User: The target is the protein-export chaperone SecB, from Pseudomonadota.

Target sequence: MSQDNNAAPATPENAPIFQLKSVYVKDLSFEAPNTPEIFFNQAEPKIEVNLRNEMRQLDADHHEVTLIATVTAKADDKTLYIVEVHQGGAFMLKNIPPEAGNVVLNVNSPTILFPYLRESISSAIIRGGFQPLLLAPVNFEAIYQQNLAREQAAAAEAEPVTKH

Starting minibinder: ERYYFDIYAGNLSPEEALEKLEEIGEEYPEILREYIGDEDATIEIYFDPEEGIVTVFVYNEDGRSASLVAYIDDSMIIVFIVIR

Predicted starting complex, target first:
């Protein structure tokens, strides 16, 4: 067998569909409250990055995935900048089982949106007059698979033990 | 079931990473209550600073629940949330 499953081959009318329909920035903010004096501070900046997702279903076939990144840079407890971007994407999912749909929306959708988010973050920081920051690559598949396994193991342990 | 991730990265020291992990364990239980829509839901928090892991369970009598696993992985803090 050319594939390791016994399911009937997909036909054109029931083939799985995953399609990016639209890409858009939902929110973009940049603050640099201590410019220009902070440019003279030579302390090594501390960079904190938060990256999270949100999902909502728009209709039977369409979902919005939003990647949200917040980058905070500080030196000597003074803020260099705070930038936040909400990167949205609308996706069509058809003929995809629910379990596979969770994977697609938590792995494939963030993977598609991440380069757009990365560019928006870097562009804002450069416009503020600061050294550019390029968000490091993220392996969303590894994060999803490893964390699902960790959560399932933790939940199974808690259920056999009194957890009130 | 819905899944969410929350990733914290930066040039944090090991001590700063543990402090952030502890903050996650303090802040997220109420967020999980909001996710299941029950401000009175039961909260259980398990923090293991030696392994660098926080686990949070939030649940109610109606069978709605949310869970969080957060941990330090190299230079990142990874938070994973499941809403049931």

All structures and binding outcomes here are computed, with none measured in an experiment.

The first candidate changes the binder's third strand with F57→L. What happens?

Advisor: The mutation is predicted to be tolerated. F57 rests against the target's A154, A155 and A158, while leucine makes no lasting contact, suggesting that this patch contributes little. The starting design remains the running best.

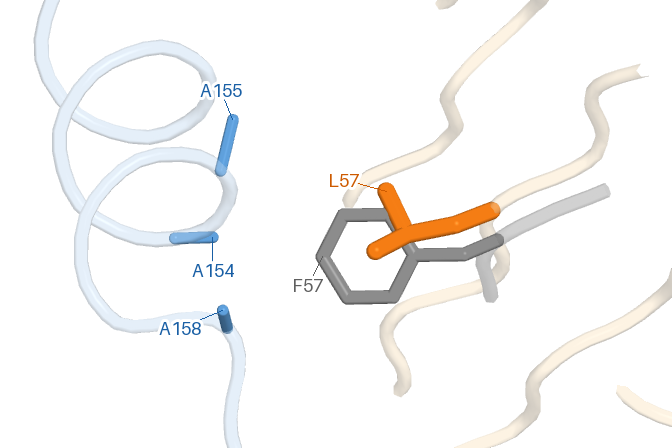
F57→L beside target A154, A155 and A158, with the old side chain gray, the new one orange and target residues blue. Here and below, any dashes link polar atoms that lie close in one sampled model; the text goes by what most predictions agree on, which may be fewer bonds.

User: What about Y3→R, in the first strand?

Advisor: It is a predicted gain and becomes the running best. Tyrosine lies against the target's N102, Y144 and L148. Arginine keeps the first two contacts and adds a backbone hydrogen bond to target N106. A flexible, polar side chain may suit this partly polar pocket better than a ring.

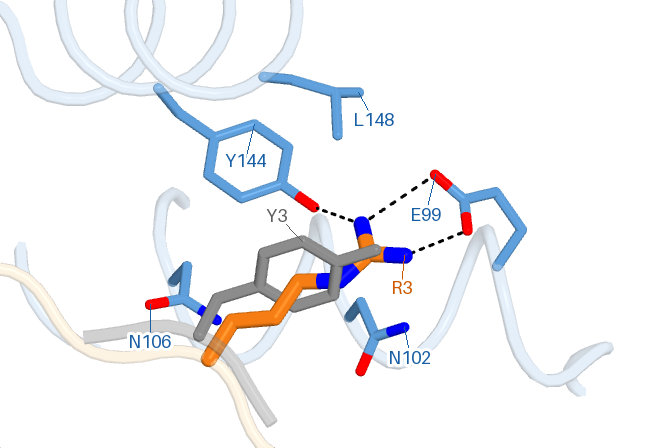
Y3→R with target E99, N102, N106, Y144 and L148.

User: Suppose F5→V and A9→S in the first strand come with R84→G at the chain's end.

Advisor: Together they are predicted to be tolerated, leaving the running best unchanged. F5 nestles among target residues including L51, N53, P110 and F140, whereas valine only grazes the surface. Serine preserves the backbone pairing with target V49, and glycine gives up a salt bridge to target E151. The binder also shifts position, and the contacts don't explain why these losses cost so little.

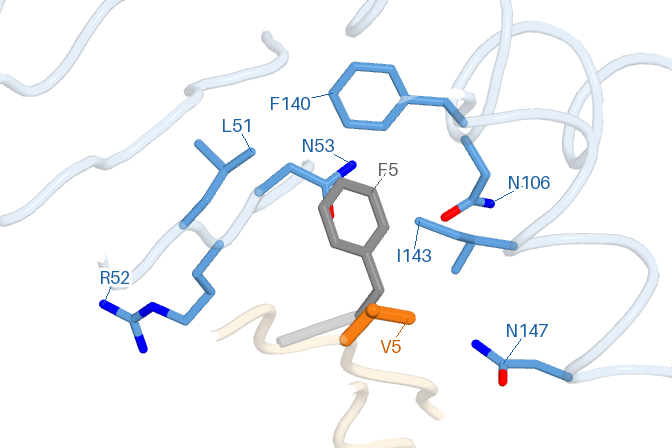
F5→V with target L51, R52, N53, N106, F140, I143 and N147.

User: How does I7→Y fare, on that same strand?

Advisor: It is predicted to be severely damaging and is discarded. Both residues form backbone hydrogen bonds with the target's N50 and L51, and tyrosine adds packing against its L51 and V138. Elsewhere, binder Y4 and Y71 lose contact with target N53 and N147, respectively. The ring may be too bulky here, though the contacts alone don't account for so large a loss.

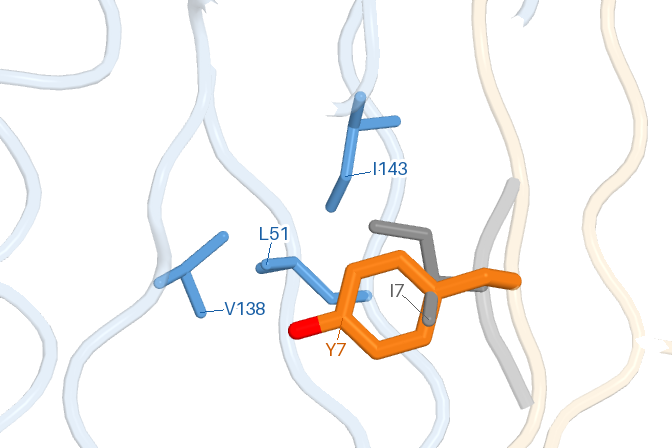
I7→Y with target L51, V138 and I143.

User: And D73→N, in the fourth strand?

Advisor: No real change is predicted, so D73 stays. Aspartate only brushes the target's Q146, while asparagine's neutral amide hydrogen-bonds to it. That extra bond appears to be worth little.

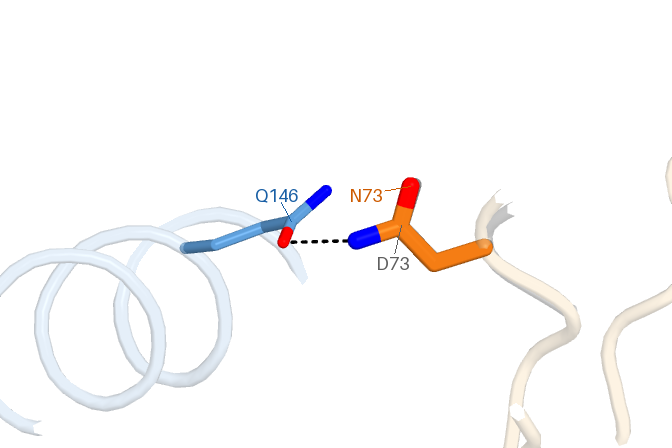
D73→N with target Q146.

User: What does nearby Y71→W do?

Advisor: This mutation is predicted to be advantageous and joins the running best. Both rings lie on the target's helical residues Q146, N147 and R150, but the hydrogen bond moves from N147 to Q146. Binder F80 also gains contact with target I143. Tryptophan's broader face plausibly covers the helix better while still offering a hydrogen-bond donor.

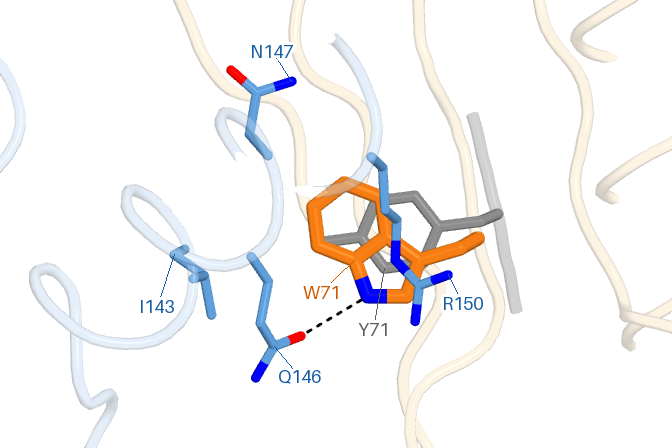
Y71→W with target I143, Q146, N147 and R150.

User: Back in the first strand, what about Y8→F?

Advisor: The predictions have it as tolerated, and Y8 stays. Either ring leans on the target's N50, so the hydroxyl seems dispensable.

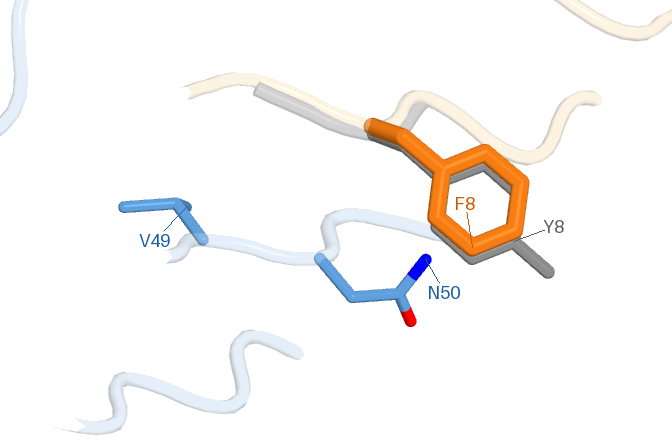
Y8→F with target V49 and N50.

User: How about F80→Y, in the fifth strand?

Advisor: It brings neither a predicted gain nor a loss, and F80 is retained. Tyrosine meets the same target residues, I143, Y144 and N147, and its hydroxyl finds no hydrogen-bond partner on the target.

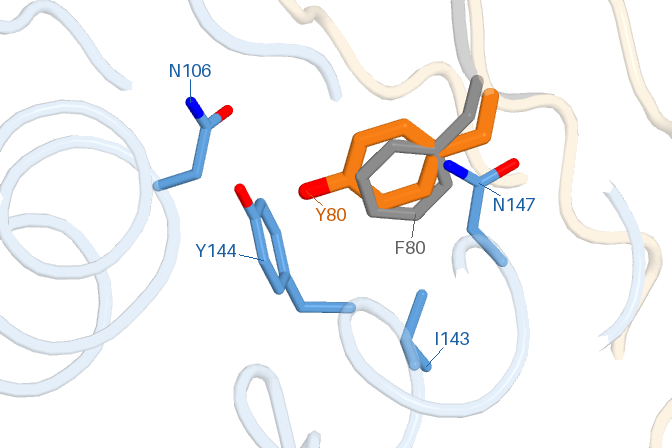
F80→Y with target N106, I143, Y144 and N147.

User: What comes of V82→R, further along that strand?

Advisor: A predicted gain makes this candidate the running best. Valine hardly reaches the target's E151, whereas the long, positive arginine forms a salt bridge with it. Binder R84 loses its own bridge to E151, so the benefit may come from a better-placed charge.

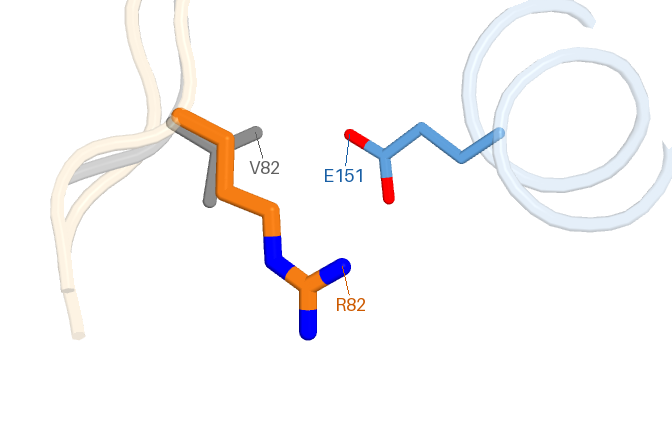
V82→R with target E151.

User: What if the first strand carries Y8→V?

Advisor: That is predicted to be damaging, so tyrosine stays. Valine touches the target's E48 instead of N50, and binder N11 loses hydrogen bonds to target K46 and I47. A new salt bridge from binder K20 to E48 does not make up for it. Since phenylalanine is tolerated, an aromatic ring here may help seat the strand.

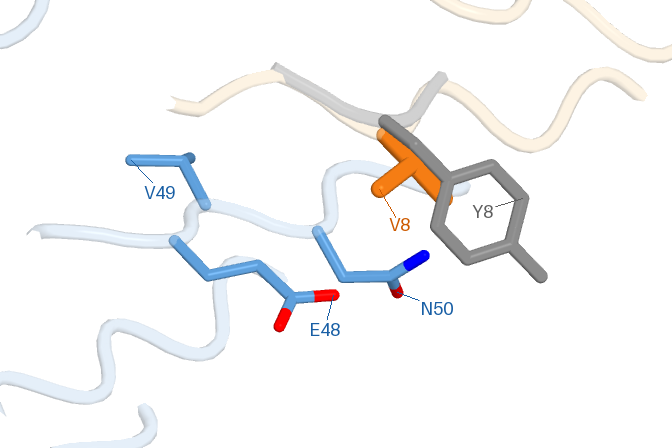
Y8→V with target E48, V49 and N50.

User: And R2→V, near the start of that strand?

Advisor: The result is a predicted loss, and R2 is kept. Arginine lies against the target's M55, while valine only skims M55 and N102. The shorter side chain probably lacks the reach to pack there.

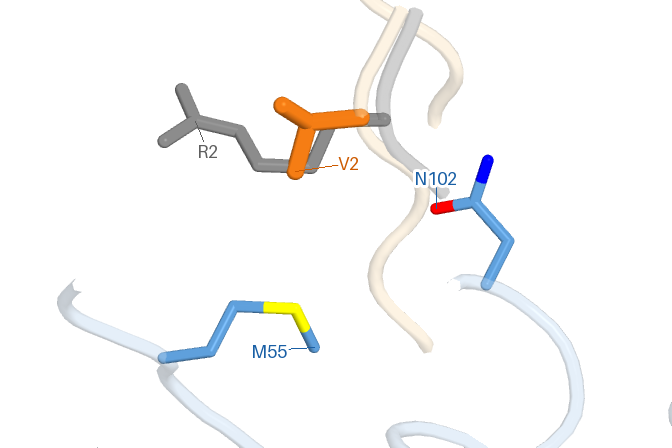
R2→V with target M55 and N102.

User: Consider E1→D at the N-terminus, D6→E in the first strand and V69→I in the fourth.

Advisor: The combination is predicted to be advantageous, and all three enter the running best. D1 keeps a backbone hydrogen bond to target N102 while avoiding E1's close approach to the negative target E99. E6 retains the hydrogen bond to target N50 and contact with R52, and now also packs against N50, as binder Y8 ceases to. I69, like valine, sits on target R150 and E151. Less repulsion or fuller packing could explain the gain, but no single mutation can be credited.

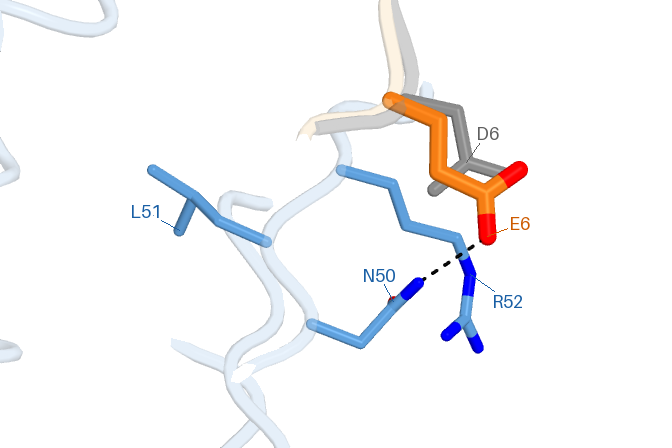
D6→E with target N50, L51 and R52.

User: What does E44→R do in the second strand?

Advisor: The charge reversal is predicted to be tolerated and is not carried forward. Neither side chain holds a stable contact with the target, which probably explains the indifference.

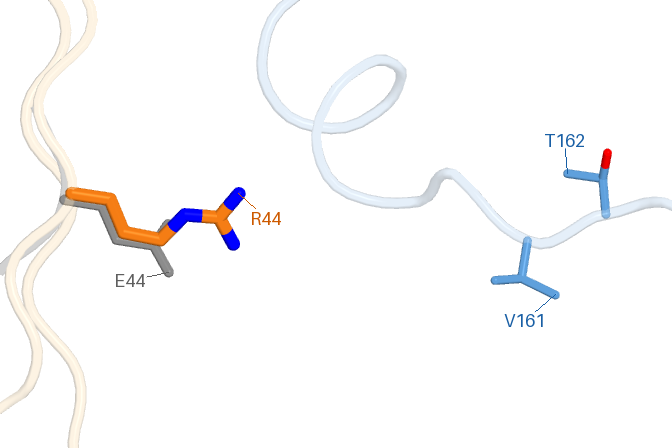
E44→R with target V161 and T162.

User: And I53→L, in the third strand?

Advisor: Predicted binding is about the same, so I53 remains. Both isomers rest on the target's R150, which seems to accept either shape.

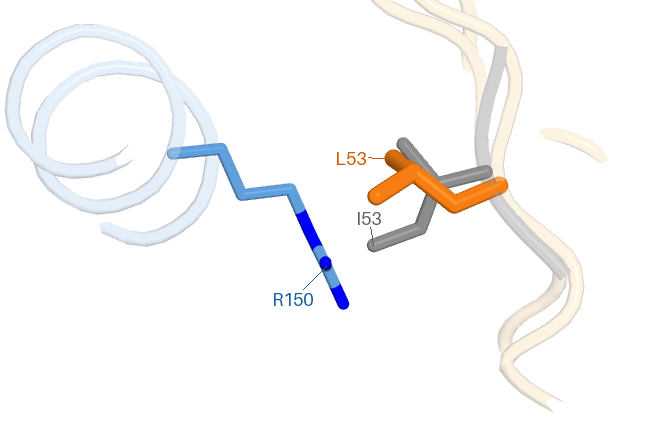
I53→L with target R150.

User: What about combining D1→T at the N-terminus, Y59→W in the third strand and F80→N in the fifth?

Advisor: This candidate is a predicted loss and leaves the running best in place. Threonine drops the backbone hydrogen bond to target N102, and neither ring at binder position 59 engages the target consistently. N80 keeps target N147 but loses I143 and Y144. Removing that hydrophobic cover is a plausible cause, though the mutations' effects cannot be separated.

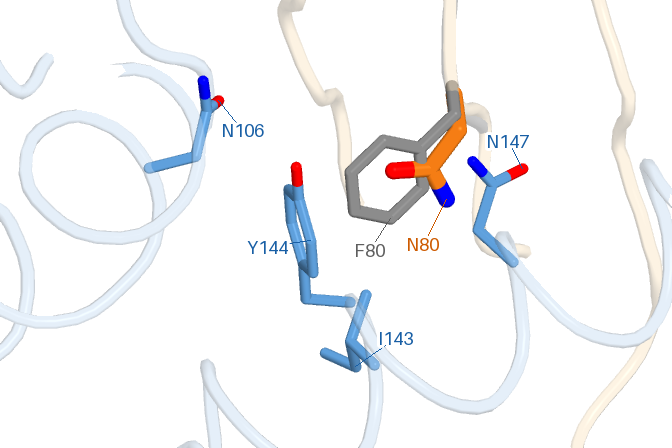
F80→N with target N106, I143, Y144 and N147.

User: How does G10→A fare in the first strand?

Advisor: It is predicted to be tolerated, and G10 stays. Both residues make only glancing contact with the target's I47 and E48. Neighbouring binder N11 loses its backbone hydrogen bonds to target K46 and I47, with no clear cost.

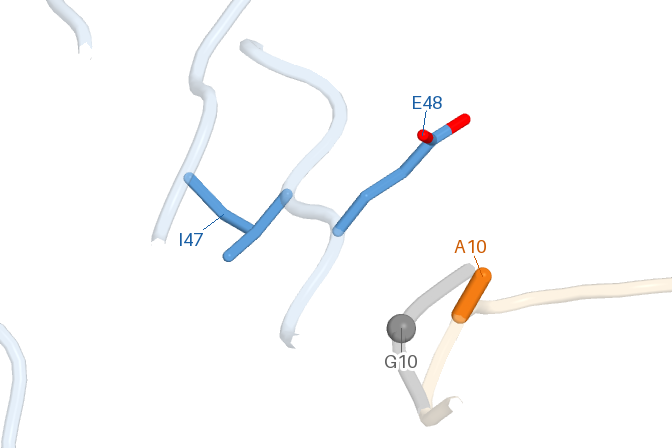
G10→A with target I47 and E48.

User: Which design is best overall, and what does this target want?

Advisor: The best carries E1→D, Y3→R, D6→E, V69→I, Y71→W and V82→R. It shows a large predicted gain over the start, with a confidently modelled interface.

Final sequence: DRRYFEIYAGNLSPEEALEKLEEIGEEYPEILREYIGDEDATIEIYFDPEEGIVTVFVYNEDGRSASLIAWIDDSMIIVFIRIR

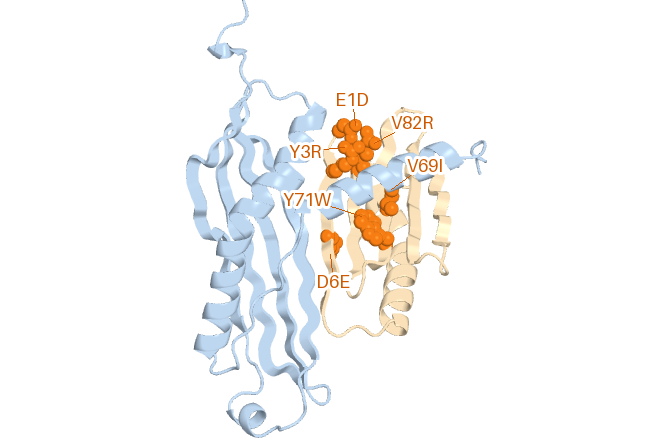
The final complex, with the target pale blue, the binder pale orange and side chains that differ from the start as orange spheres.

The predictions favor a binder whose first strand pairs, through F5, I7, A9 and N11, with the target's backbone from I47 to N53. Along that strand they favor a long side chain at position 2 against target M55, the compact isoleucine at 7 against target L51 and I143, and an aromatic ring at 8. Arginine is preferred at 3, where it finally forms salt bridges with target E99 and E151 and hydrogen bonds with N102, N106 and Y144.

Against the target's helix from I143 to E151, they favor tryptophan at binder position 71, an aromatic at 80 and arginine at 82 facing E151. D1, E6 and I69 are supported only as a group, and binder positions 44 and 57 seem to matter little.

The predictions argue most strongly against a bulky tyrosine at 7, and also against valine at 2 or 8. A small polar residue at 80 is suspect, though it appears only alongside other mutations.